Designing a nanobody against EACC1

A tryptophan sits on a helix of the target, with a glutamate beside it and leucines just beyond, placing a broad aromatic ring, a negative charge and oily side chains close together. The target is EACC1, an effector-associated constant component from an unclassified Streptomyces.

Target sequence: MRVTLQIDGDSTEGDVRSLFEWLLLDRTIRREVRVEMTSSSLPLPGQQGAPLDLVSLVLGSGISAGSLGVSIASWRATRPQKPTITVERADGSKVTITGATRDEAQHLIEQLLEE

The binder is a nanobody, a single antibody domain with the variable loops CDR1, CDR2 and CDR3.

Starting sequence: QVQLVESGGGLVQAGGSLRLSCAASGRTFSDYIFAWFRQAPGKEREFVAAVSPRGNTKYADSVKGRFTISRDNAKNTVFLQMNSLKPEDTAVYYCAALIILRVPIGGDEYDYWGQGTQVTVSS

In silico complex, binder last:
């Protein structure tokens, strides 16, 4: 299963890179998930390349929706401003997390990844 | 590639403190996640703590609140501050480095390892 994570309003790319690095700290995620930074857009003519503004995940069969939800929600809880996160599946199903508590964010992400 | 050299191990009484250092040499210190692992005699190597290039940290439950991992990017050095040490913390402690741009699916191994430093906590 392929999933994308986007941080809304992150103009500096700092939070996207921070989330990417956070996920790589977790051994279970490294074992069961391919974690990459990618771009939501194509480069404009004359542009060197589009900025990397997404985290792309390819989930292996061994990862639980709960484990991934806990990790993402925990990262968000460490941010001073609690950024808005959009989690999107390849089929277009998505959830946007704004203003949620840590437990609410975890639950929403888990439900999305389970269907 | 990176070479890792640990130091700061030794004998300490229970309740005491030690600070481990890991000197990293080679290219591009900022491209690595660094971690500490430990291995007690007769046990599997276990995760202790990790720190990302941007300073995010993760700890094993057994050391949370007692140990602090940090990195000094200017000195290419990673630290593990160990407080409130217990006899069960006795182990060889290893520094490890992971290249974040080449982590494949199913990859849970760190790319580079130090030789280890002994920590012994007496009761």
């Amino acid at each position: 299963m392929r999933v994308t994570l986007q941080i809304d309003g992150d103009s500096t790319e700092g939070d996207v890179r921070s989330l990417f690095e956070w996920l790589l700290l977790d051994r279970t995620i490294r074992r069961e998930v391919r974690v990459e930074m990618t771009s939501s857009s194509l480069p404009l003519p004359g542009q060197q390349g589009a900025p990397l503004d997404l985290v792309s995940l390819v989930l292996g069969s061994g990862i639980s929706a709960g484990s991934l939800g806990v990790s993402i929600a925990s990262w968000r809880a460490t941010r001073p401003q609690k950024p808005t996160i959009t989690v999107e599946r390849a089929d277009g199903s998505k959830v946007t997390i704004t203003g949620a508590t840590r437990d609410e964010a975890q639950h929403l992400i888990e439900q999305l990844l389970e269907e | 590639q990176v070479q890792l050299v640990e130091s700061g191990g030794g004998l300490v009484q229970a309740g005491g403190s030690l600070r481990l250092s890991c000197a990293a040499s080679g290219r591009t210190f900022s491209d690595y996640i660094f971690a500490w692992f430990r291995q007690a005699p007769g046990k599997e190597r276990e995760f202790v703590a990790a720190v990302s290039p941007r300073g995010n940290t993760k700890y094993a439950d057994s050391v949370k609140g007692r140990f602090t991992i940090s990195r000094d990017n200017a000195k290419n050095t990673v630290f593990l501050q160990m407080n409130s040490l217990k006899p069960e913390d006795t182990a060889v402690y290893y520094c490890a480095a992971l290249i974040i741009l080449r982590v494949p699916i199913g990859g849970d191994e760190y790319d580079y390892w130090g030789q280890g430093t002994q920590v012994t906590v007496s009761s």

Residues are numbered sequentially along each chain, not by an antibody scheme, and the tryptophan is target W22. Target residues are always labelled as such; all others belong to the binder. Every structure and effect on binding here is computed, so treat each as a plausible guess rather than a measurement. Each step makes one or more replacements in the current lead, the best design so far. At first this is the starting design, which has no reliably predicted position on the target.

Q: What does E109M, in CDR3, do for the starting design?

A: It scores below the start and is dropped. A negative charge gives way to a flexible, nonpolar side chain, but neither version docks convincingly, so contacts cannot explain the difference.

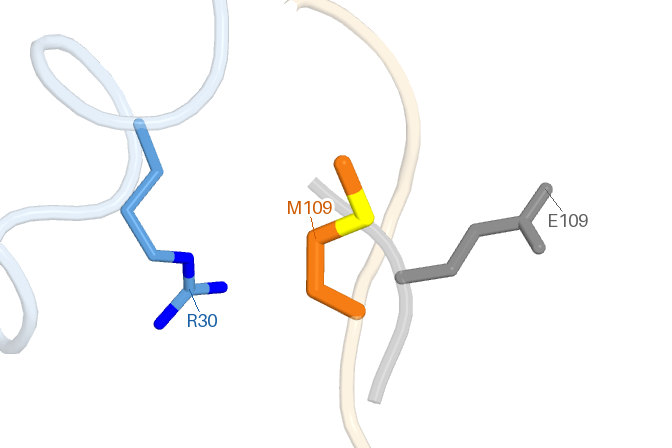
E109M near target R30, with the old side chain in gray, the new one in orange and target residues in blue. Each close-up shows one of several predicted models, with close polar atoms joined by dashes; some don't hold up in repeat predictions, and the text doesn't count them.

Q: How does I100F/G106M fare?

A: This pair also scores below the start. Both replacements add hydrophobic bulk to CDR3, and one removes a flexible glycine. The binder's placement stays uncertain, and neither can be singled out as the cause.

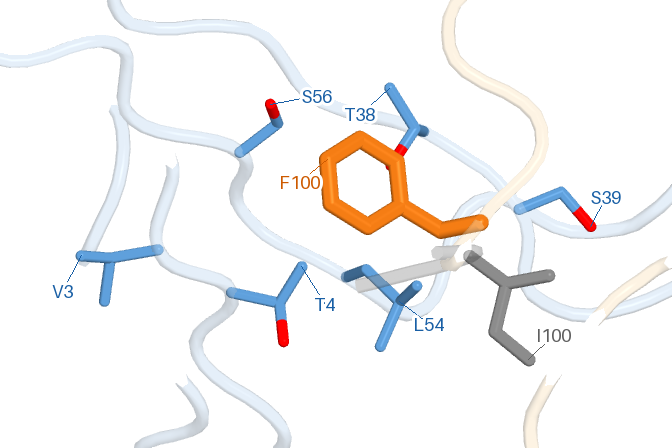
Overlay of I100F, with target V3, T4, T38, S39, L54 and S56.

Q: What about I33T/I105V, which shrinks side chains in CDR1 and CDR3?

A: The result scores below the start, which remains the current lead. Threonine adds a hydroxyl and valine trims a carbon, but there is still no dependable interface in which to interpret them.

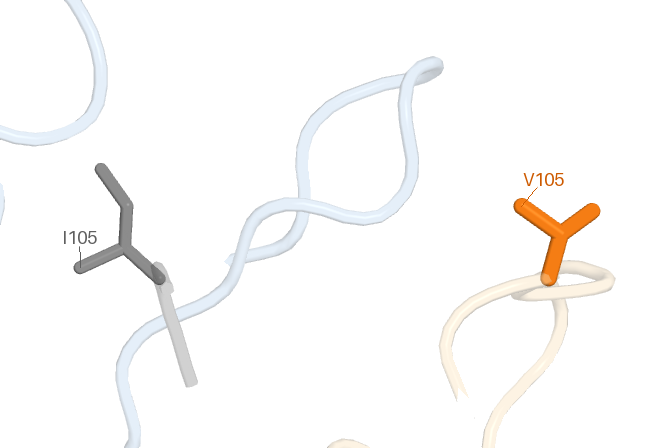
Overlay of I105V, with no target residue near enough to draw.

Q: Does V103L, one extra carbon in CDR3, make a difference?

A: It scores above the start and becomes the current lead. The nanobody now takes a definite position, with L103 against target L24. Leucine's longer reach may let it meet this hydrophobic spot on the helix more easily than valine can.

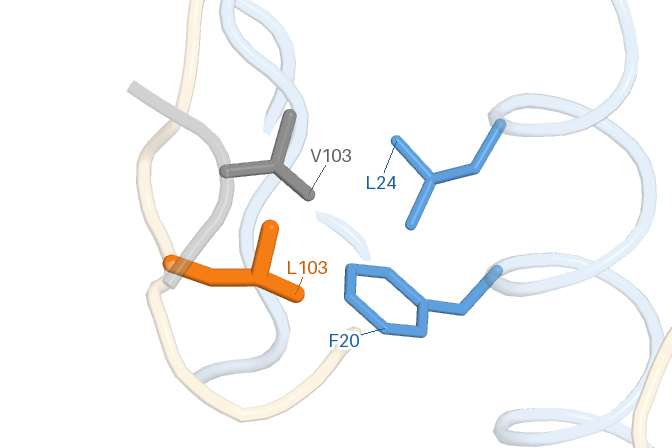
Overlay of V103L, with target F20 and L24.

Q: What happens with N56P/Y110G, in CDR2 and CDR3?

A: The variant scores far below the current lead. N56 had been hydrogen bonding to target S18, including its backbone, and to target R79, while resting on target W22. Y110 only grazed target R30. After the replacements, no trustworthy placement remains. Proline cannot donate hydrogen bonds and glycine may loosen CDR3, so either could be responsible.

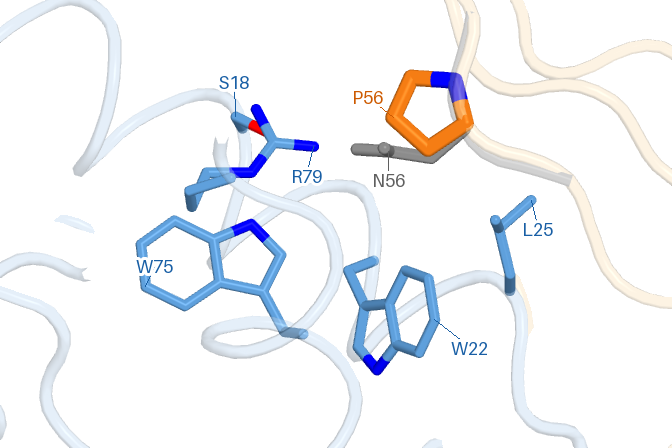
Overlay of N56P, with target S18, W22, L25, W75 and R79.

Q: How does CDR3 respond to I100T/Y110D?

A: The design scores far below the current lead and loses its defined position. I100 had lain against target F20, a hydrophobic pairing that the smaller, polar threonine probably serves poorly. Aspartate might seem a natural partner for target R30, which Y110 brushed, but any attraction fails to rescue the pair.

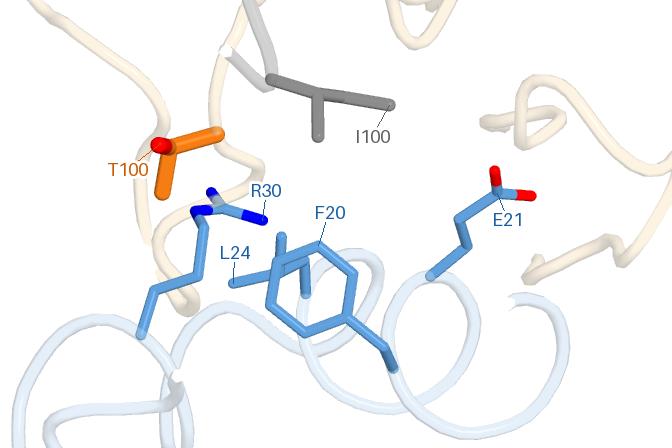
Overlay of I100T, with target F20, E21, L24 and R30.

Q: What comes of N56Q, which lengthens an amide side chain in CDR2?

A: It scores far above the current lead and is carried forward with V103L. Q56 keeps the hydrogen bonds to target S18 and the contact with target W22. It gives up the bond to target R79 and now also nestles against target S18. The extra methylene plausibly lets the amide fit the helix more comfortably, a reminder that losing a hydrogen bond need not be costly.

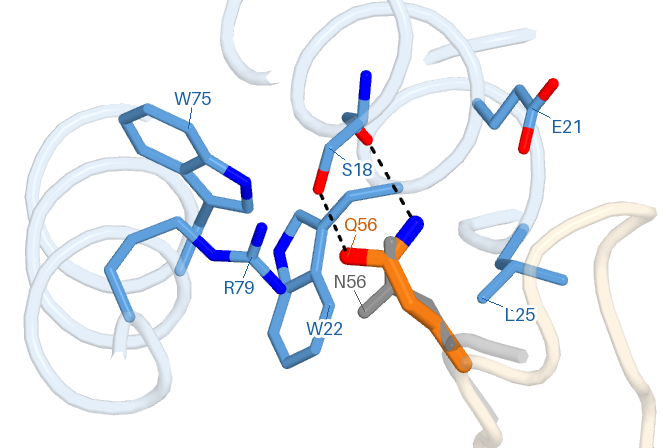
N56Q, with target S18, E21, W22, L25, W75 and R79.

Q: Where does K58Y/L103Y, a tyrosine in each of CDR2 and CDR3, leave the design?

A: It scores far below the current lead, with no settled docking. K58 had formed a salt bridge with target D26 and leaned on target L25 and D26, while L103 touched target L24. Tyrosine cannot supply the positive charge at 58, and its ring may be too bulky at 103. The two effects cannot be separated here.

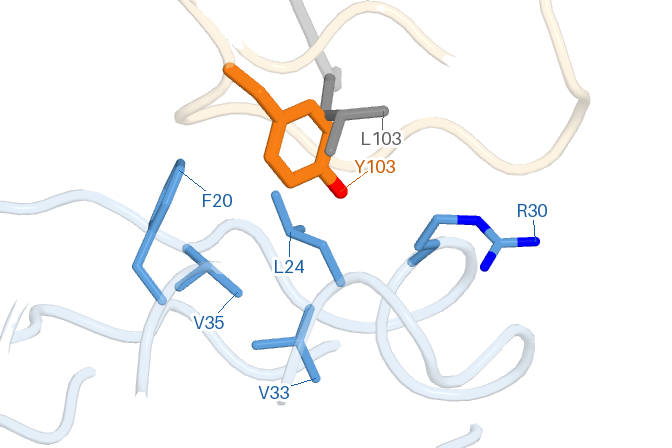
Overlay of L103Y, with target F20, L24, R30, V33 and V35.

Q: And S52K/G106Q, in the same two loops?

A: This too scores far below the current lead, and the predicted complex becomes unreliable. S52 had sat against target L25, and the backbone of G106 had bonded to that of target R31. Both positions seem to lie close to the target, where a long side chain may not fit.

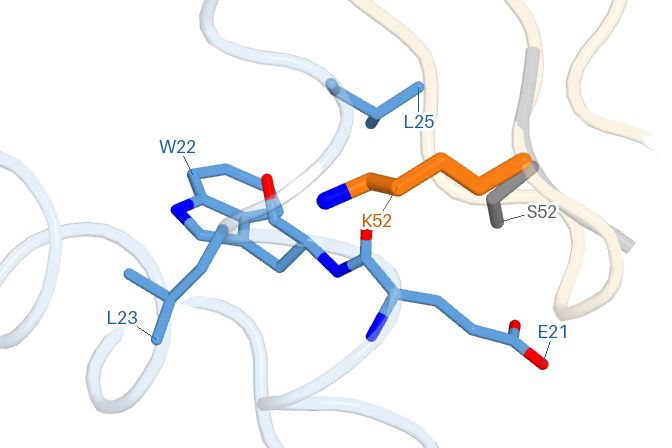
Overlay of S52K, with target E21, W22, L23 and L25.

Q: What does E109M do now that the binder has a defined position?

A: Again it scores below the current lead. Neither glutamate nor methionine touches the target consistently, but the neighbouring D108 loses its salt bridge with target R31 and a backbone hydrogen bond to target R30, while gaining contact with target R27. The replacement appears to act indirectly, by shifting this part of CDR3.

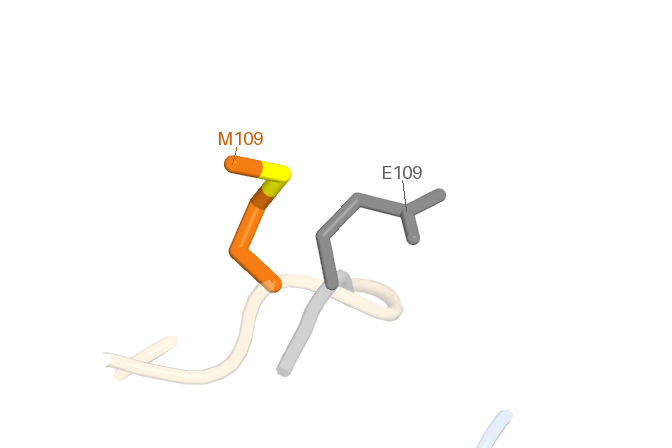
E109M, with no target residue within drawing range.

Q: How does R54Q/I105W compare?

A: It scores about level with the current lead and is not kept. In CDR2, R54 had a salt bridge with target E21 but also lay against the like-charged target R17. Q54 sheds both, retains the backbone hydrogen bond to target E21 and touches target S18 and E21. In CDR3, W105 extends the isoleucine's contact with target R34 to target V33 and V58. Meanwhile I100 leaves target F20 and D108 loses its salt bridge with target R31, so gains and losses may cancel.

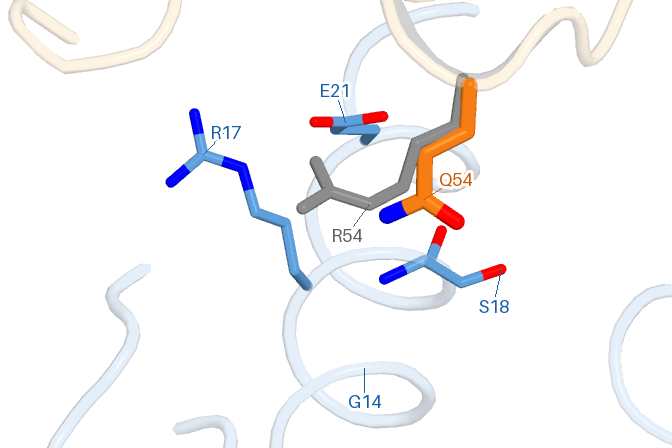
R54Q, with target G14, R17, S18 and E21.

Q: What is the effect of P53K, in CDR2?

A: It scores far below the current lead. P53 had rested on target E21, and although lysine offers the opposite charge to that glutamate, the binder no longer finds a clear position. Proline's compact, rigid ring probably matters more for the loop's shape than a possible salt bridge would.

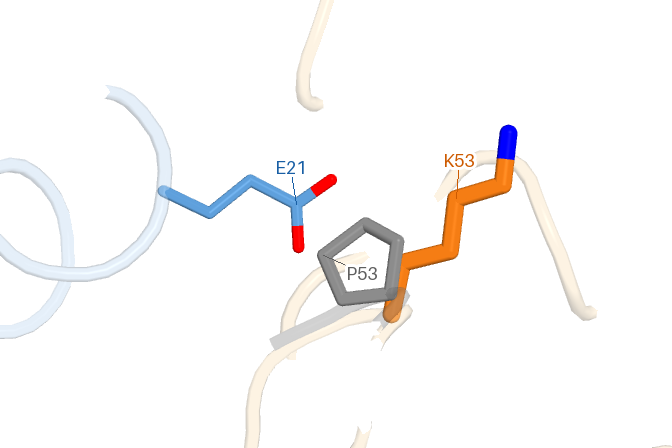
P53K beside target E21.

Q: What follows from P53T/L103E?

A: The pair scores far below the current lead, again without a credible docking. Threonine replaces the proline that met target E21, and glutamate puts a charge where leucine met the nonpolar target L24. Either could hurt, and the previous step suggests that losing the proline may be enough.

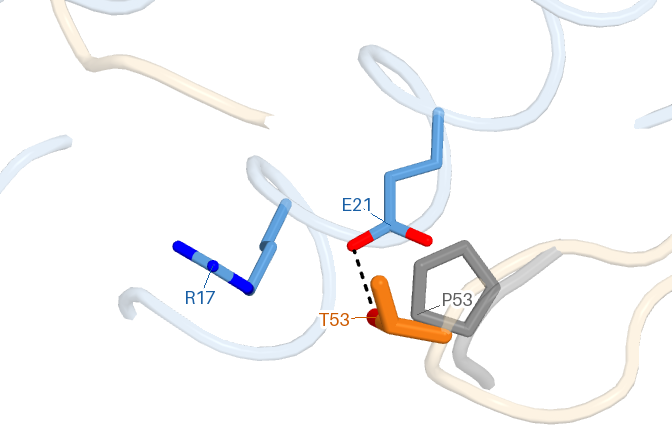
P53T, with target R17 and E21.

Q: How does R54L/P104R turn out?

A: It scores above the current lead, and both replacements are carried forward. L54 gives up the salt bridge with target E21 but keeps the backbone hydrogen bond, and it lies against target R17, S18 and E21 with no charge repulsion. In CDR3, P104 had only skimmed target R30, whereas R104 touches target L24 and bonds backbone to backbone with target V35, on a strand. Proline lacks a backbone NH, so its removal may help that pairing.

Elsewhere, S52 gains a hydrogen bond to target E21, D108 meets target R27, and L98 parts from target R30. Neither replacement is tested alone, so the credit belongs to the pair.

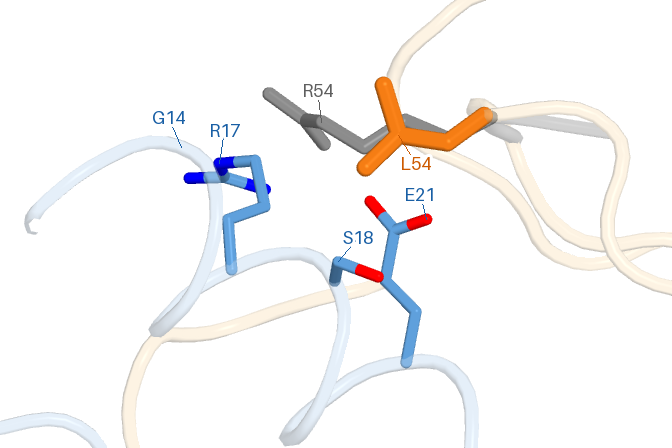
R54L, with target G14, R17, S18 and E21.

Q: What does S52D/R102Y bring?

A: The variant scores far below the current lead. S52 had hydrogen bonded to target E21 and touched target L25, but D52 makes no lasting contact, perhaps because the glutamate repels it. In CDR3, R102 had lain against target M37 and paired with its backbone, while Y102 meets target L52 instead. K58 also loses its packing against target D26. Both loops are disturbed, so the blame cannot be assigned to one.

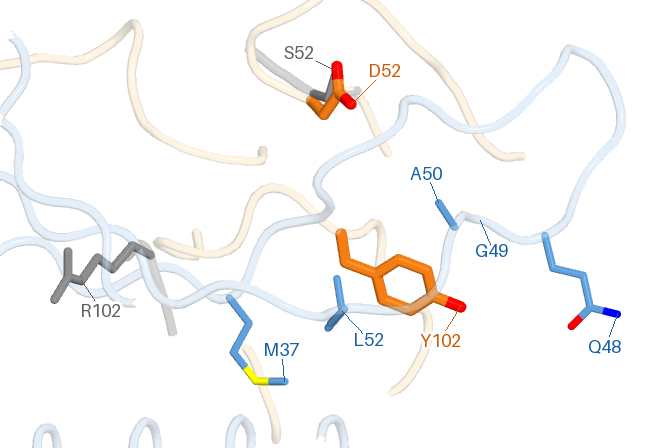
Overlay of R102Y and S52D, with target M37, Q48, G49, A50 and L52.

Q: What happens with A50T/L101N, in CDR2 and CDR3?

A: It scores about the same as the current lead, which stays. T50 turns alanine's faint touch on target L25 into a fuller contact, while N101 loses leucine's marginal contacts with target F20 and M37. Other contacts reshuffle: K58 trades packing on target D26 for target W22, L103 leaves target E36, and target R30 engages L98 and Y110 but loses its backbone hydrogen bond with D108. These exchanges seem to balance.

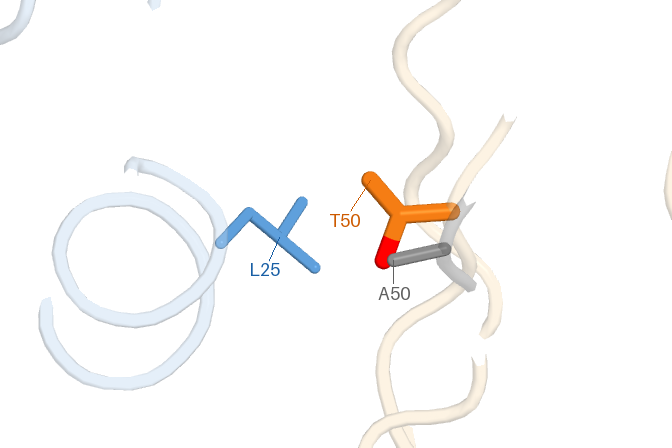
A50T beside target L25.

The best design overall is R54L/N56Q/V103L/P104R. It scores far above the start, and its interface is predicted with moderate confidence.

Final sequence: QVQLVESGGGLVQAGGSLRLSCAASGRTFSDYIFAWFRQAPGKEREFVAAVSPLGQTKYADSVKGRFTISRDNAKNTVFLQMNSLKPEDTAVYYCAALIILRLRIGGDEYDYWGQGTQVTVSS

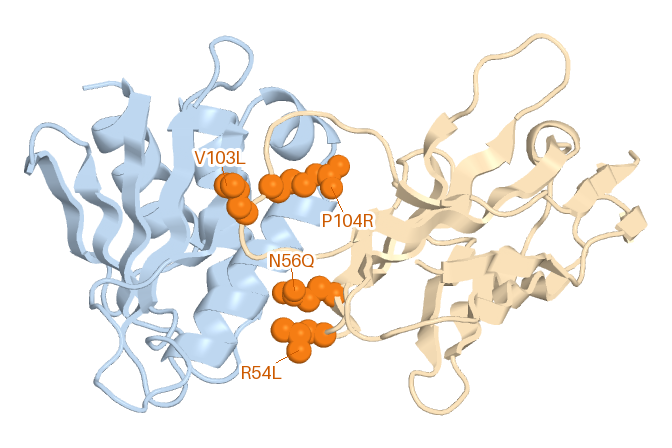
The whole final complex, with the target in pale blue, the binder in pale orange and the side chains that differ from the start as orange spheres.

The predictions favor a binder that fits CDR2 closely to the helix bearing target W22. That means a small hydroxyl side chain at 52 and proline at 53 against target E21, glutamine at 56 reaching target S18 and W22, and lysine at 58 pairing with target D26. Leucine at 54, favored together with arginine at 104, covers the helix without setting a positive charge beside target R17. Hydrophobic I33 and I100 between them cover target F20, L24 and L25.

In CDR3, the predictions favor backbone pairing of R102 and R104 with target M37 and V35. Leucine suits position 103, where it first meets target L24 and ends up along target R34 and E36. Further on, the backbone of G107 bonds to that of target R30, and the acidic D108 pairs with target R27 and R31.

The clearest things to avoid are lysine at 53 and methionine at 109, each unfavorable alone. Paired replacements also argue, less directly, against charge at 52, proline at 56, threonine at 100, tyrosine at 58 or 102, and tyrosine or glutamate at 103. In these models the target responds well to small extensions that preserve a side chain's chemistry, as at 56 and 103.